Side-chain requirements of a minibinder for an Acetobacter DUF1795 protein

The site on the target, a DUF1795 domain-containing protein from Acetobacter, posed a problem of mixed chemistry. Its strands presented small valine, serine and threonine side chains alongside basic residues, while an adjoining helix set a phenylalanine among acidic ones. A binder had to cover the nonpolar surface while compensating the polar groups for the water it displaced.

Target sequence: MRYVFQEAEIDIPGEFRDNSVNVIVVTLEDGSSLSITINRRPSGPDDTIERLMEADLEFAHGEDDGFERLWTRPHTVDGRTAAIAALRLHSGDGAAEQRVVYIKAEATLLKLTATVSNAFTQQQLAALNTIASSFRFTAAS

Starting sequence of the 90-residue, three-helix binder: SEEVERQFKELVAKAQEALAEAETLKEEEFEAWLEKAKALKKQMLDLLKDNPALPQDDKHVLPALRVMVLDAAFMVNEAIKEAEAKKAQQ

In silico complex, binder last:
């Protein structure tokens, strides 16, 4: 089966699952940056975005005393149901904020996580909004 | 640091391997796999606790590595729950 990635393609004999993670560091005009991580998980036909998001957030909260869920809301990406969670992560002498966009394909949950130090600025939020609103599944999927 | 980043990457790789093994577990393999997976989950969570979320240094990729390890820990935890349910059906 052909596996295509950004620079090239290869033929892989047998069945495979793509467990790749995309990591993108975005540098903005004001010199600030944000980190974008895209993770892939299997999902079943009975899974809903809300249930998948809640399981994910409940796990993170239970395992990290510094984890804080700020809010969640429904979202639409490429005409499909999605959700956004806003998170704050506290540590001894620092903090980070995240936005997680949960997007479900047929058998895959995609998690797009934006991370910034301390708190999102308006320019960082605008960049994230552009990223999330431009998301499109490939036609061959 | 480079050593912390290496540890994060090593644990993600071990988690991917454990998740792949979980897909084809036979009845006699459940208990041994569960012991390994629970130890791996603990290692990942301990690494996260020892390296809490920090303000980004200008060139440090640690926040992305933390996201990867937390995600791997979640997936291993879900695989543990599934394996325990399958074992109980025996």
């Amino acid at each position: 089966m052909r596996y295509v990635f950004q620079e090239a393609e290869i033929d892989i004999p047998g069945e495979f699952r793509d467990n790749s993670v995309n990591v993108i560091v975005v540098t903005l005009e004001d010199g600030s940056s944000l980190s974008i991580t895209i993770n892939r998980r299997p999902s079943g036909p009975d899974d809903t975005i809300e249930r998948l998001m809640e399981a994910d957030l409940e796990f993170a909260h239970g395992e990290d005393d510094g984890f804080e869920r700020l809010w969640t809301r429904p979202h639409t990406v490429d005409g499909r149901t999605a959700a956004i969670a806003a998170l704050r992560l506290h540590s001894g002498d620092g903090a980070a904020e995240q936005r997680v966009v949960y997007i479900k394909a047929e058998a895959t949950l995609l998690k797009l996580t934006a991370t910034v130090s301390n708190a999102f600025t308006q320019q960082q939020l605008a960049a994230l909004n552009t990223i999330a609103s431009s998301f499109r599944f490939t036609a061959a999927s | 640091s480079e050593e912390v980043e290496r540890q994060f990457k090593e644990l993600v790789a071990k988690a991917q391997e454990a998740l792949a093994e979980a897909e084809t577990l036979k009845e006699e393999e459940f208990e041994a796999w569960l012991e390994k997976a629970k130890a791996l989950k603990k290692q990942m969570l301990d690494l996260l606790k020892d390296n809490p979320a920090l303000p980004q240094d200008d060139k440090h990729v640690l926040p992305a590595l933390r996201v990867m390890v937390l995600d791997a820990a979640f997936m291993v935890n879900e695989a543990i729950k599934e394996a325990e349910a399958k074992k109980a059906q025996q």

All structures and binding effects described here were computed, and none was measured. Each mutant was made from, and compared with, the best design up to that point, termed the reference.

1. Carrying aspartate in place of both Glu17 and Ala53, and lysine in place of Gln89, the binder was predicted to be about unchanged in binding, and the starting design remained the reference. Binder positions 17 and 89 made no lasting contact with the target. Loop residue 53 lost its backbone hydrogen bond to target Ser91, but the neighbouring binder Pro52 formed one, which may have compensated.

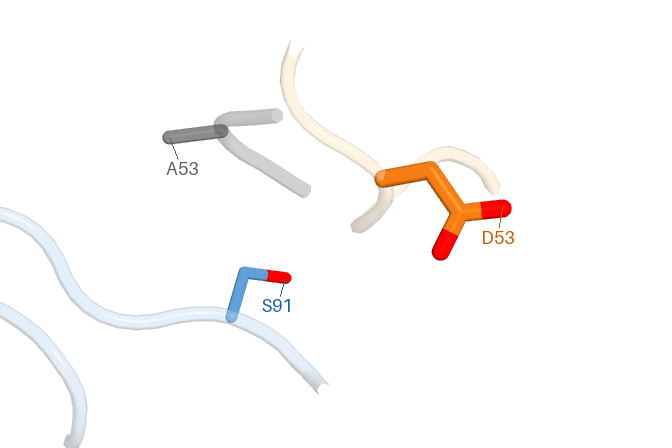
Aspartate (orange) in place of Ala53 (gray), with target Ser91 (blue) and the old binder laid onto the new pose. In every panel, a dashed line is a polar contact in that particular model; the discussion ignores those that don't recur across predictions.

2. Isoleucine in place of Met68, tyrosine in place of Asp71, lysine in place of Phe74 and leucine in place of Asn77 were expected to weaken binding greatly. In the reference, these helix 3 residues lay across the site, Asp71 forming salt bridges with target Arg41 and Lys111, and Phe74 resting against target Arg41, Ala55, Asp56 and Phe59. The mutant could not be placed reliably, so loss of the charge pairs and aromatic packing was only a plausible cause.

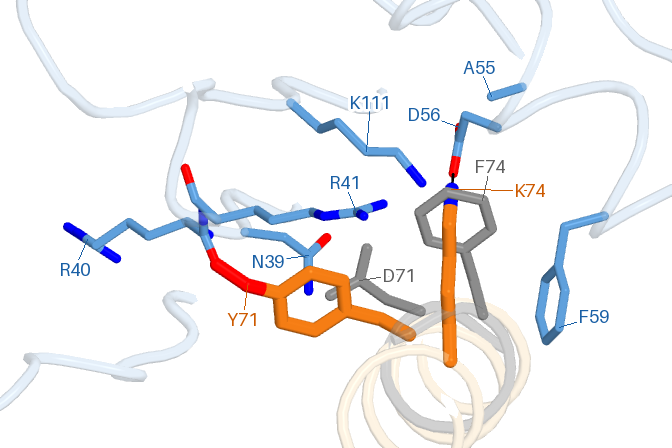
Tyrosine in place of Asp71 and lysine in place of Phe74, with target Asn39, Arg41, Asp56, Phe59 and Lys111.

3. With glutamate in place of Gln16, glutamine in place of Glu23 and aspartate in place of Ala53, predicted affinity fell. Neutralizing Glu23, in helix 1, removed its salt bridge to target Arg17, while residue 16 still only grazed target Asn19. Because Asp53 had been tolerated in mutant 1, the lost salt bridge seemed the likeliest explanation.

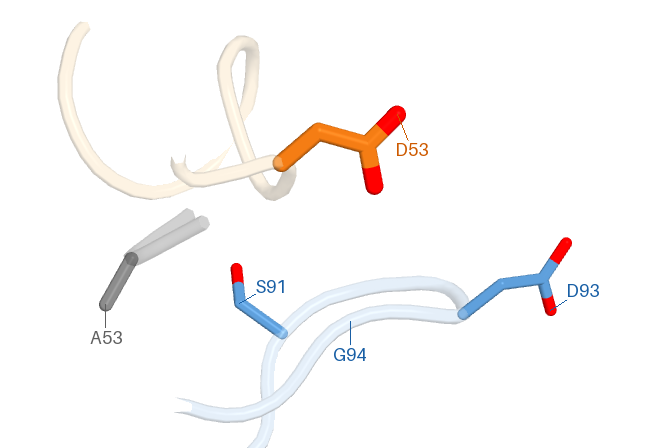
Aspartate in place of Ala53, with target Ser91, Asp93 and Gly94 and the old binder laid onto the new pose.

4. Carrying glutamate in place of Gln56 and glutamine in place of Met75, the binder was modelled as binding about equally well, and neither edit was kept. Loop residue 56 gave up only a marginal contact with target Ser117. In helix 3, Gln75 lay against target Arg41 as methionine had, suggesting that a polar side chain could serve there.

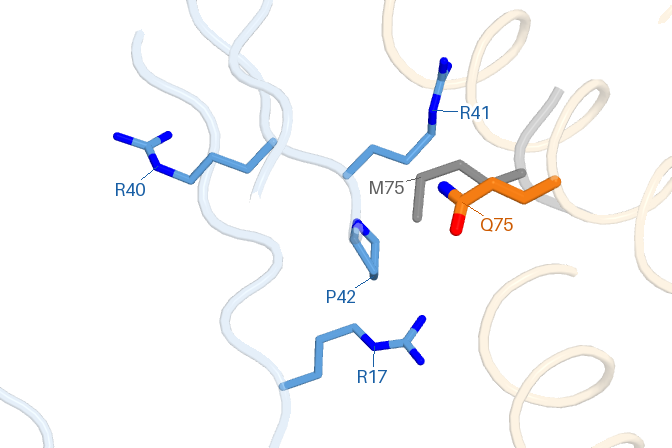
Glutamine in place of Met75, with target Arg17, Arg40, Arg41 and Pro42.

5. Tyrosine in place of Lys49, asparagine in place of Arg66, tryptophan in place of Val67 and glutamine in place of Phe74 were expected to weaken binding severely. No dependable bound arrangement emerged. Val67 had sat against target Thr37 and Thr113, where an indole may have been too large, but the simultaneous loss of the Phe74 ring could equally have been responsible.

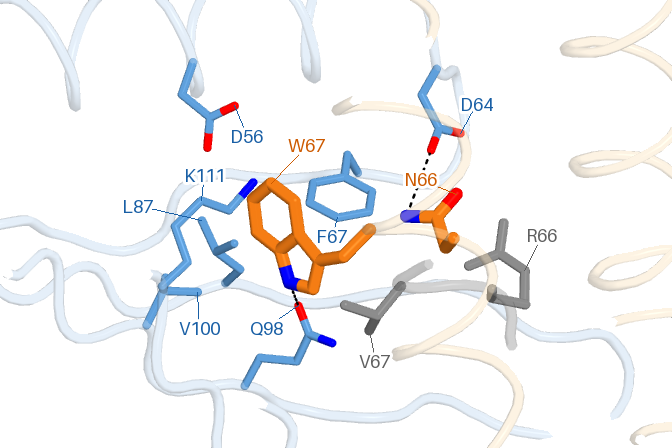
Tryptophan in place of Val67 and asparagine in place of Arg66, with target Asp56, Asp64, Gln98 and Lys111.

6. With isoleucine in place of Ala53 and glutamine in place of Met75, computed affinity rose, and this mutant became the reference. Residue 53 exchanged its backbone hydrogen bond to target Ser91 for packing against target Ala96, and residue 75 stayed on target Arg41. Since Gln75 had brought no evident gain in mutant 4, the larger nonpolar side chain in the loop probably accounted for the improvement.

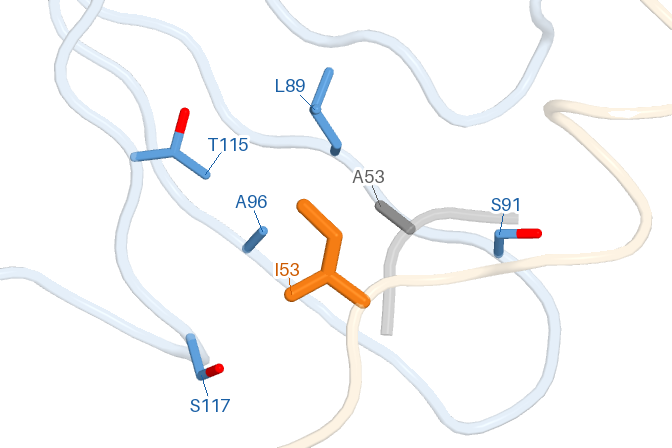
Isoleucine in place of Ala53, with target Leu89, Ser91 and Ala96.

7. Carrying phenylalanine in place of Leu45, glutamate in place of Lys49 and arginine in place of Gln56, the binder was impaired in predicted binding. From helix 2, Phe45 reached target Phe59 as well as Glu63, but binder Leu70 lost contact with that ring, and binder Gln16 lost a hydrogen bond to target Asn19. The new ring may have displaced existing packing, and Glu49 may have been repelled by target Glu63.

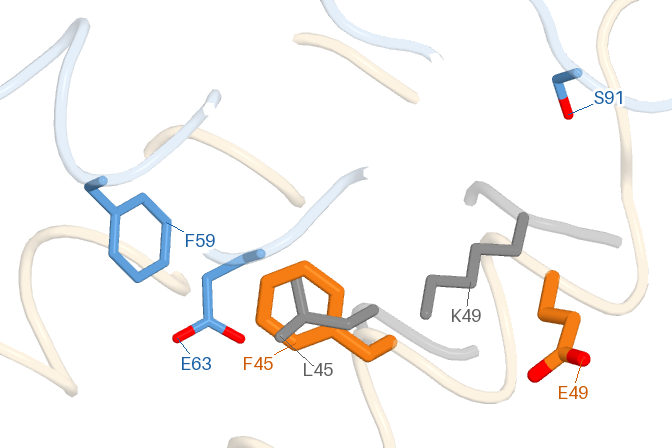
Phenylalanine in place of Leu45 and glutamate in place of Lys49, with target Phe59, Glu63 and Ser91.

8. Leucine in place of Pro52, tyrosine in place of Ile53, alanine in place of Lys59 and isoleucine in place of Asp71 were expected to weaken binding greatly. The resulting complex was too uncertain to interpret. Isoleucine could not reproduce the salt bridges of Asp71 to target Arg41 and Lys111, although the loop edits may also have disrupted packing at target Ser91 and Ala96.

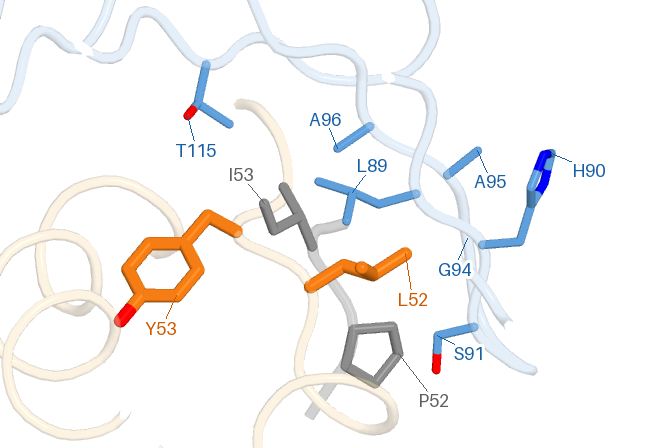
Leucine in place of Pro52 and tyrosine in place of Ile53, with target Leu89, Ser91, Gly94 and Ala96.

9. With leucine in place of Gln56 and histidine in place of Phe74, predicted affinity fell. His74 kept the neighbours of the phenylalanine and added hydrogen bonds to target Arg41 and Asp56. Leu56 met target Val116 and took over a backbone hydrogen bond to target Ser117 from binder Pro55. These contacts did not explain the decline; burying a more polar ring may have cost more than its hydrogen bonds returned.

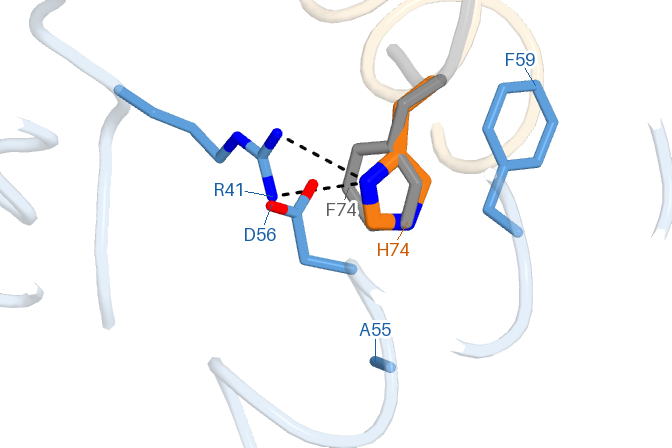
Histidine in place of Phe74, with target Arg41, Ala55, Asp56 and Phe59.

10. Carrying methionine in place of Leu70 and glycine in place of Ala73, the binder was predicted to be severely impaired in binding. Both original residues had lain against target Phe59, and the mutant had no well-defined placement. Glycine removed a contacting methyl group and may have loosened helix 3, but its effect was not separated from that of the flexible methionine.

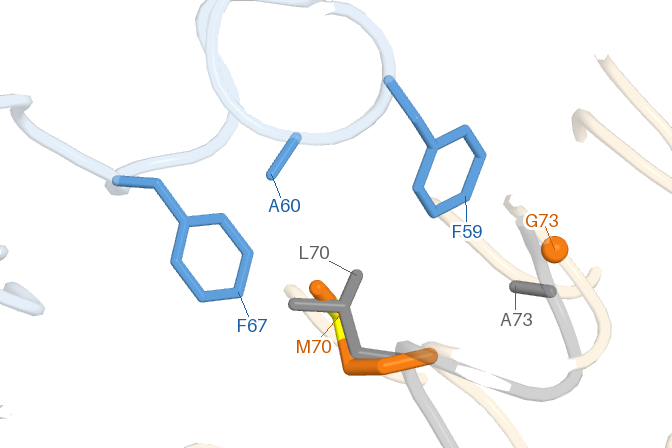
Methionine in place of Leu70 and glycine in place of Ala73, with target Phe59, Ala60 and Phe67.

11. Methionine in place of Leu54 and proline in place of both Val67 and Leu70 were expected to leave binding about as it was, and were not adopted. Pro67 preserved the packing against target Thr37 and Thr113, whereas Pro70 only brushed target Phe59. Proline usually disrupts helices, so this tolerance was surprising. New contacts, including Met54 with target Asp93 and binder Lys41 with target Phe59, may have offset the losses.

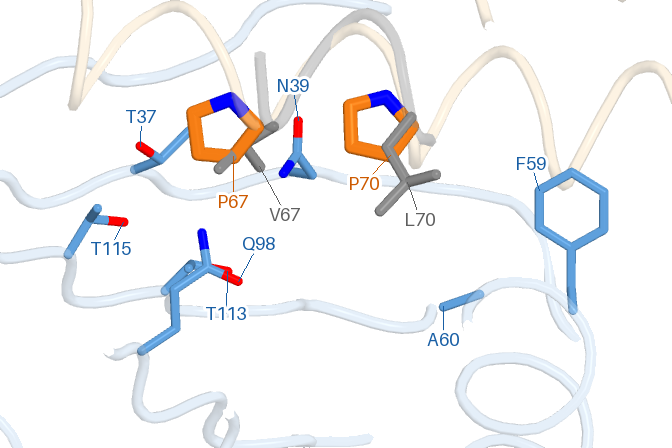
Proline in place of Val67 and Leu70, with target Thr37, Phe59 and Thr113.

12. With serine in place of Asp57 and leucine in place of Phe74, modelled affinity fell. Loop residue 57 had no stable target partner in either form. Leu74 still touched target Asp56 and Phe59 but no longer reached target Arg41 or Ala55, suggesting that this position needed the breadth of a ring as well as nonpolar character.

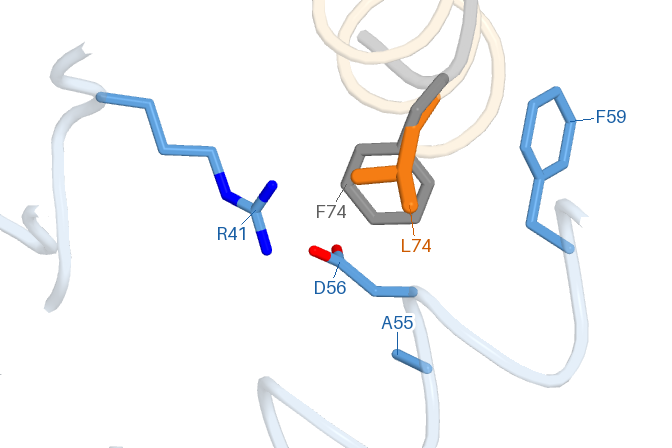
Leucine in place of Phe74, with target Arg41, Ala55, Asp56 and Phe59.

13. Carrying asparagine in place of Thr24 and glutamate in place of Val67, the binder was computed to bind less well. Residue 24 stayed out of the interface. Glu67 retained the threonine contacts and gained a hydrogen bond to target Gln98 and a salt bridge to target Lys111, but binder Asp71 lost its own bridge to that lysine. The added carboxylate probably paid for leaving water while merely competing for an existing partner.

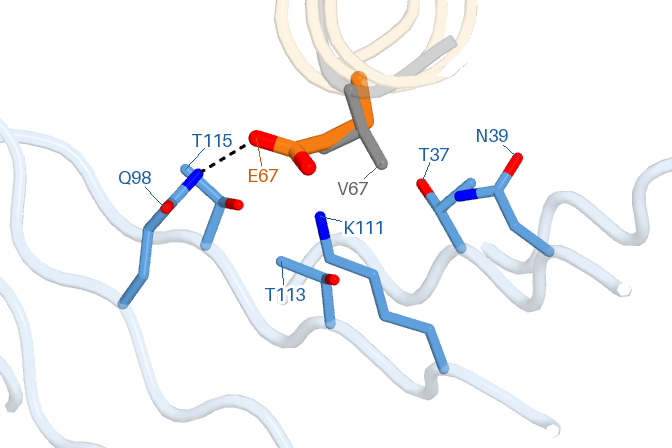
Glutamate in place of Val67, with target Thr37, Gln98, Lys111 and Thr113.

14. Isoleucine in place of Leu48, glutamate in place of Asp58, proline in place of Lys59 and glutamine in place of Arg66 were expected to weaken binding. Loop residues 58 and 59 lost light contacts around target Ser33, residue 66 lost one with target Leu89, and the backbone hydrogen bond from binder Pro55 to target Ser117 disappeared. An altered loop shape was a possible cause, though no single edit could be blamed.

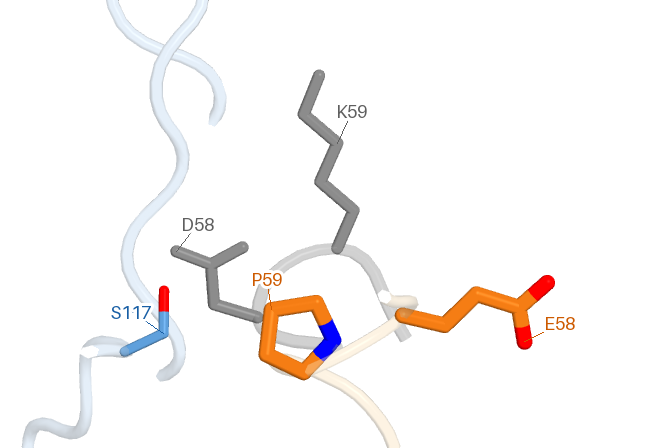
Glutamate in place of Asp58 and proline in place of Lys59, with target Ser117 and the old binder laid onto the new pose.

15. With glutamine in place of Asp58 and alanine in place of both Met68 and Gln89, predicted affinity rose, and all three edits passed into the reference. Where aspartate had only skimmed the surface, Gln58 formed hydrogen bonds with target Ser33 and Ser117. An amide, able both to donate and to accept, plausibly suited this uncharged polar patch, although the edit was not tested alone. Ala68 gave up most of the packing against target Val21, and residue 89 remained out of contact. Binder Ile53 gained a backbone hydrogen bond with target Ala95.

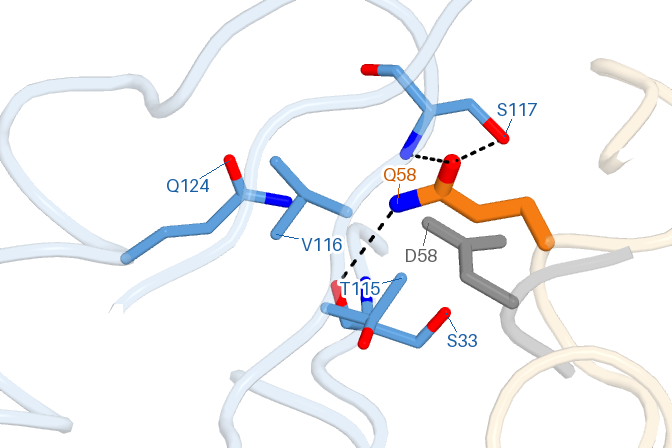
Glutamine in place of Asp58, with target Ser33, Thr115 and Ser117.

16. Carrying arginine in place of Lys59, leucine in place of Ala68 and alanine in place of Phe74, the binder was impaired in modelled binding. Ala74 reached only target Phe59, and Arg59 lacked the hydrogen bond that lysine had made to the backbone of target Gly31. Packing of Leu68 against target Val21 and Asn39 apparently did not make up the difference.

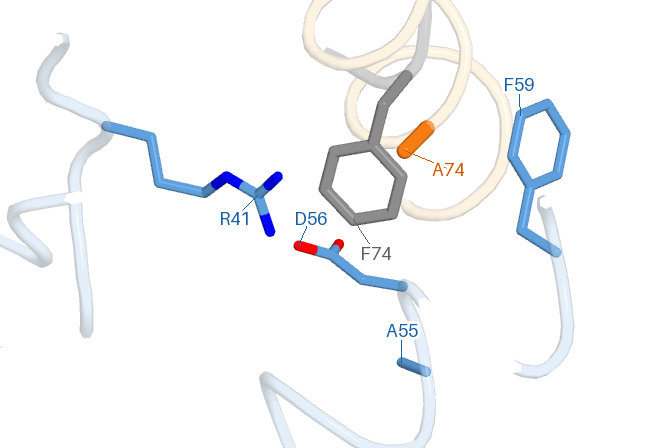
Alanine in place of Phe74, with target Arg41, Ala55, Asp56 and Phe59.

17. Aspartate in place of Glu23, arginine in place of Lys41, proline in place of Leu45 and glutamate in place of Ile53 were expected to weaken binding greatly. The binder shifted on the target. Asp23 did not retain the salt bridge to target Arg17, and Glu53 lost the hold on target Ala95 and Ala96. These losses, perhaps with distortion of helix 2 by proline, seemed to outweigh salt bridges from the new arginine to target Glu63 and Asp64.

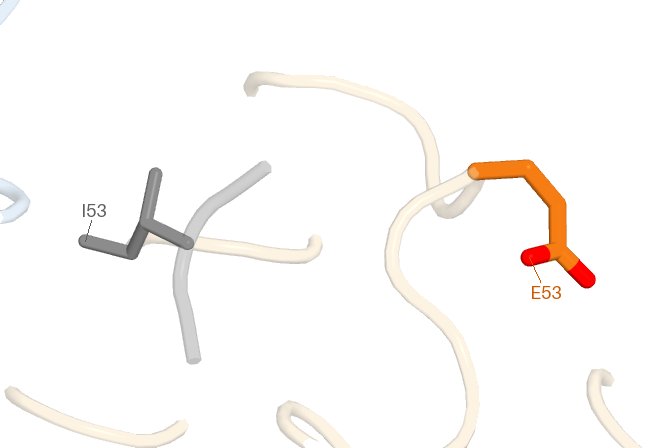
Glutamate in place of Ile53, with the old binder laid onto the new pose and no target residue drawn.

18. With serine in place of Leu54, glycine in place of both His60 and Ala64, and histidine in place of Asn77, computed affinity rose, and the mutant became the reference. In helix 3, residue 64 lost its packing against target Val23 and moved its backbone hydrogen bond from target Thr37 to Ser35, while residue 77 stayed on target Phe59. Ser54 left the interface, and binder Ile53 moved from target Ala96 to Leu89 and Ser91. Smaller side chains may have let the loop settle differently, but the contacts did not clearly account for the gain.

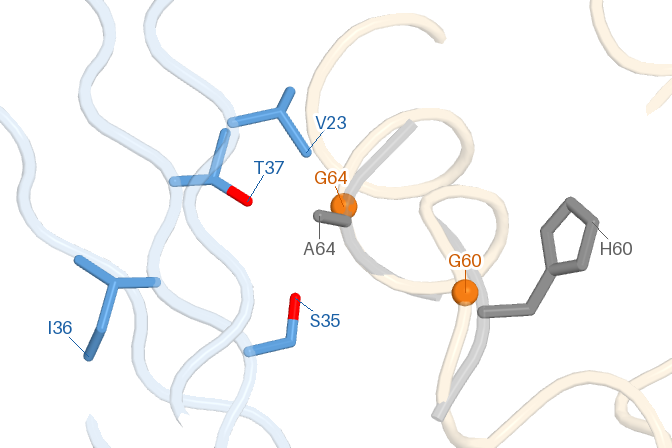
Glycine in place of Ala64 and His60, with target Val23, Ser35, Ile36 and Thr37.

19. Carrying methionine in place of Gln58 and phenylalanine in place of Ala73, the binder was predicted to bind more weakly. Met58 still lay against target Ser117. Phe73 touched target Phe59 and Glu63, but binder Lys41 and Leu70 lost contact with the former, and binder Leu45 with the latter. The bulky ring probably crowded its neighbours off the target helix.

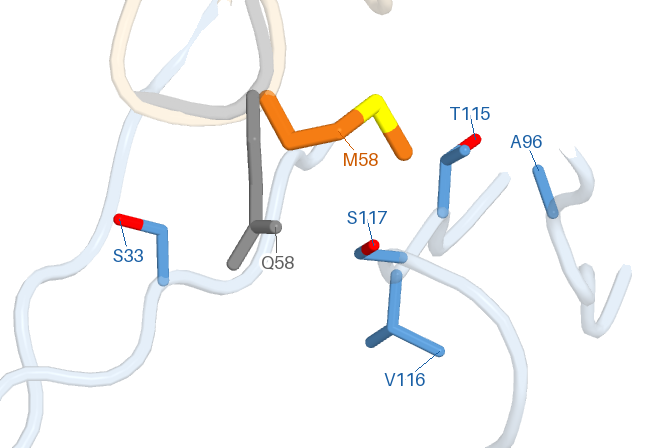
Methionine in place of Gln58, with target Ser33, Thr115 and Ser117.

Mutant 18, which included the edits of mutants 6 and 15, was the best design overall. It was predicted to bind far better than the starting design, and its interface was modelled with confidence.

Final sequence: SEEVERQFKELVAKAQEALAEAETLKEEEFEAWLEKAKALKKQMLDLLKDNPISPQDQKGVLPGLRVAVLDAAFQVHEAIKEAEAKKAAQ

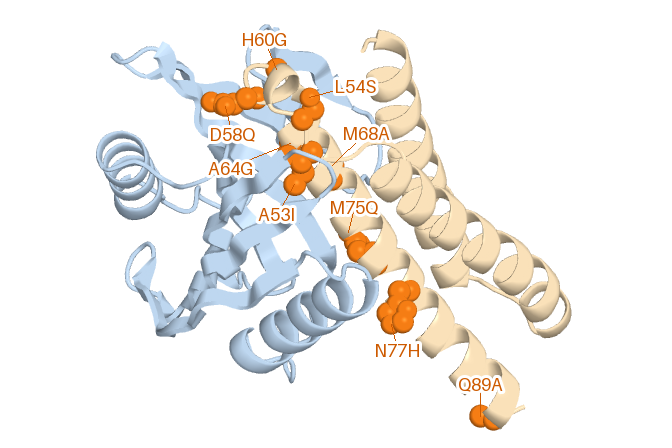
The final complex, with the target pale blue, the binder pale orange and side chains that differed from the start as orange spheres.

The predictions favored an interface built on binder helix 3. Phe74 spanned target Arg41, Ala55, Asp56 and Phe59, and Asp71 paired with target Arg41 and Lys111. Every mutant replacing either fared worse, although always with other edits present. A compact, uncharged residue at binder position 67 suited target Thr37 and Thr113, and alanine at binder position 73 suited target Phe59, around which binder Lys41, Leu70 and His77 also gathered. Binder position 75 accepted methionine or glutamine.

Elsewhere on the binder, the predictions favored glutamate at 23 to reach target Arg17, isoleucine at 53 beside target Leu89 and Ser91, and a neutral amide at 58 near target Ser117. Small residues at binder positions 54, 60 and 64 were favored only as a group, together with His77. The binder edits that the predictions argued against were smaller or more polar residues at 74, loss of the charge at 71, acid or bulk at 67, and glycine or a large ring at 73. Added hydrogen bonds, salt bridges and aromatic contacts did not by themselves ensure better predicted binding, particularly when they displaced existing contacts.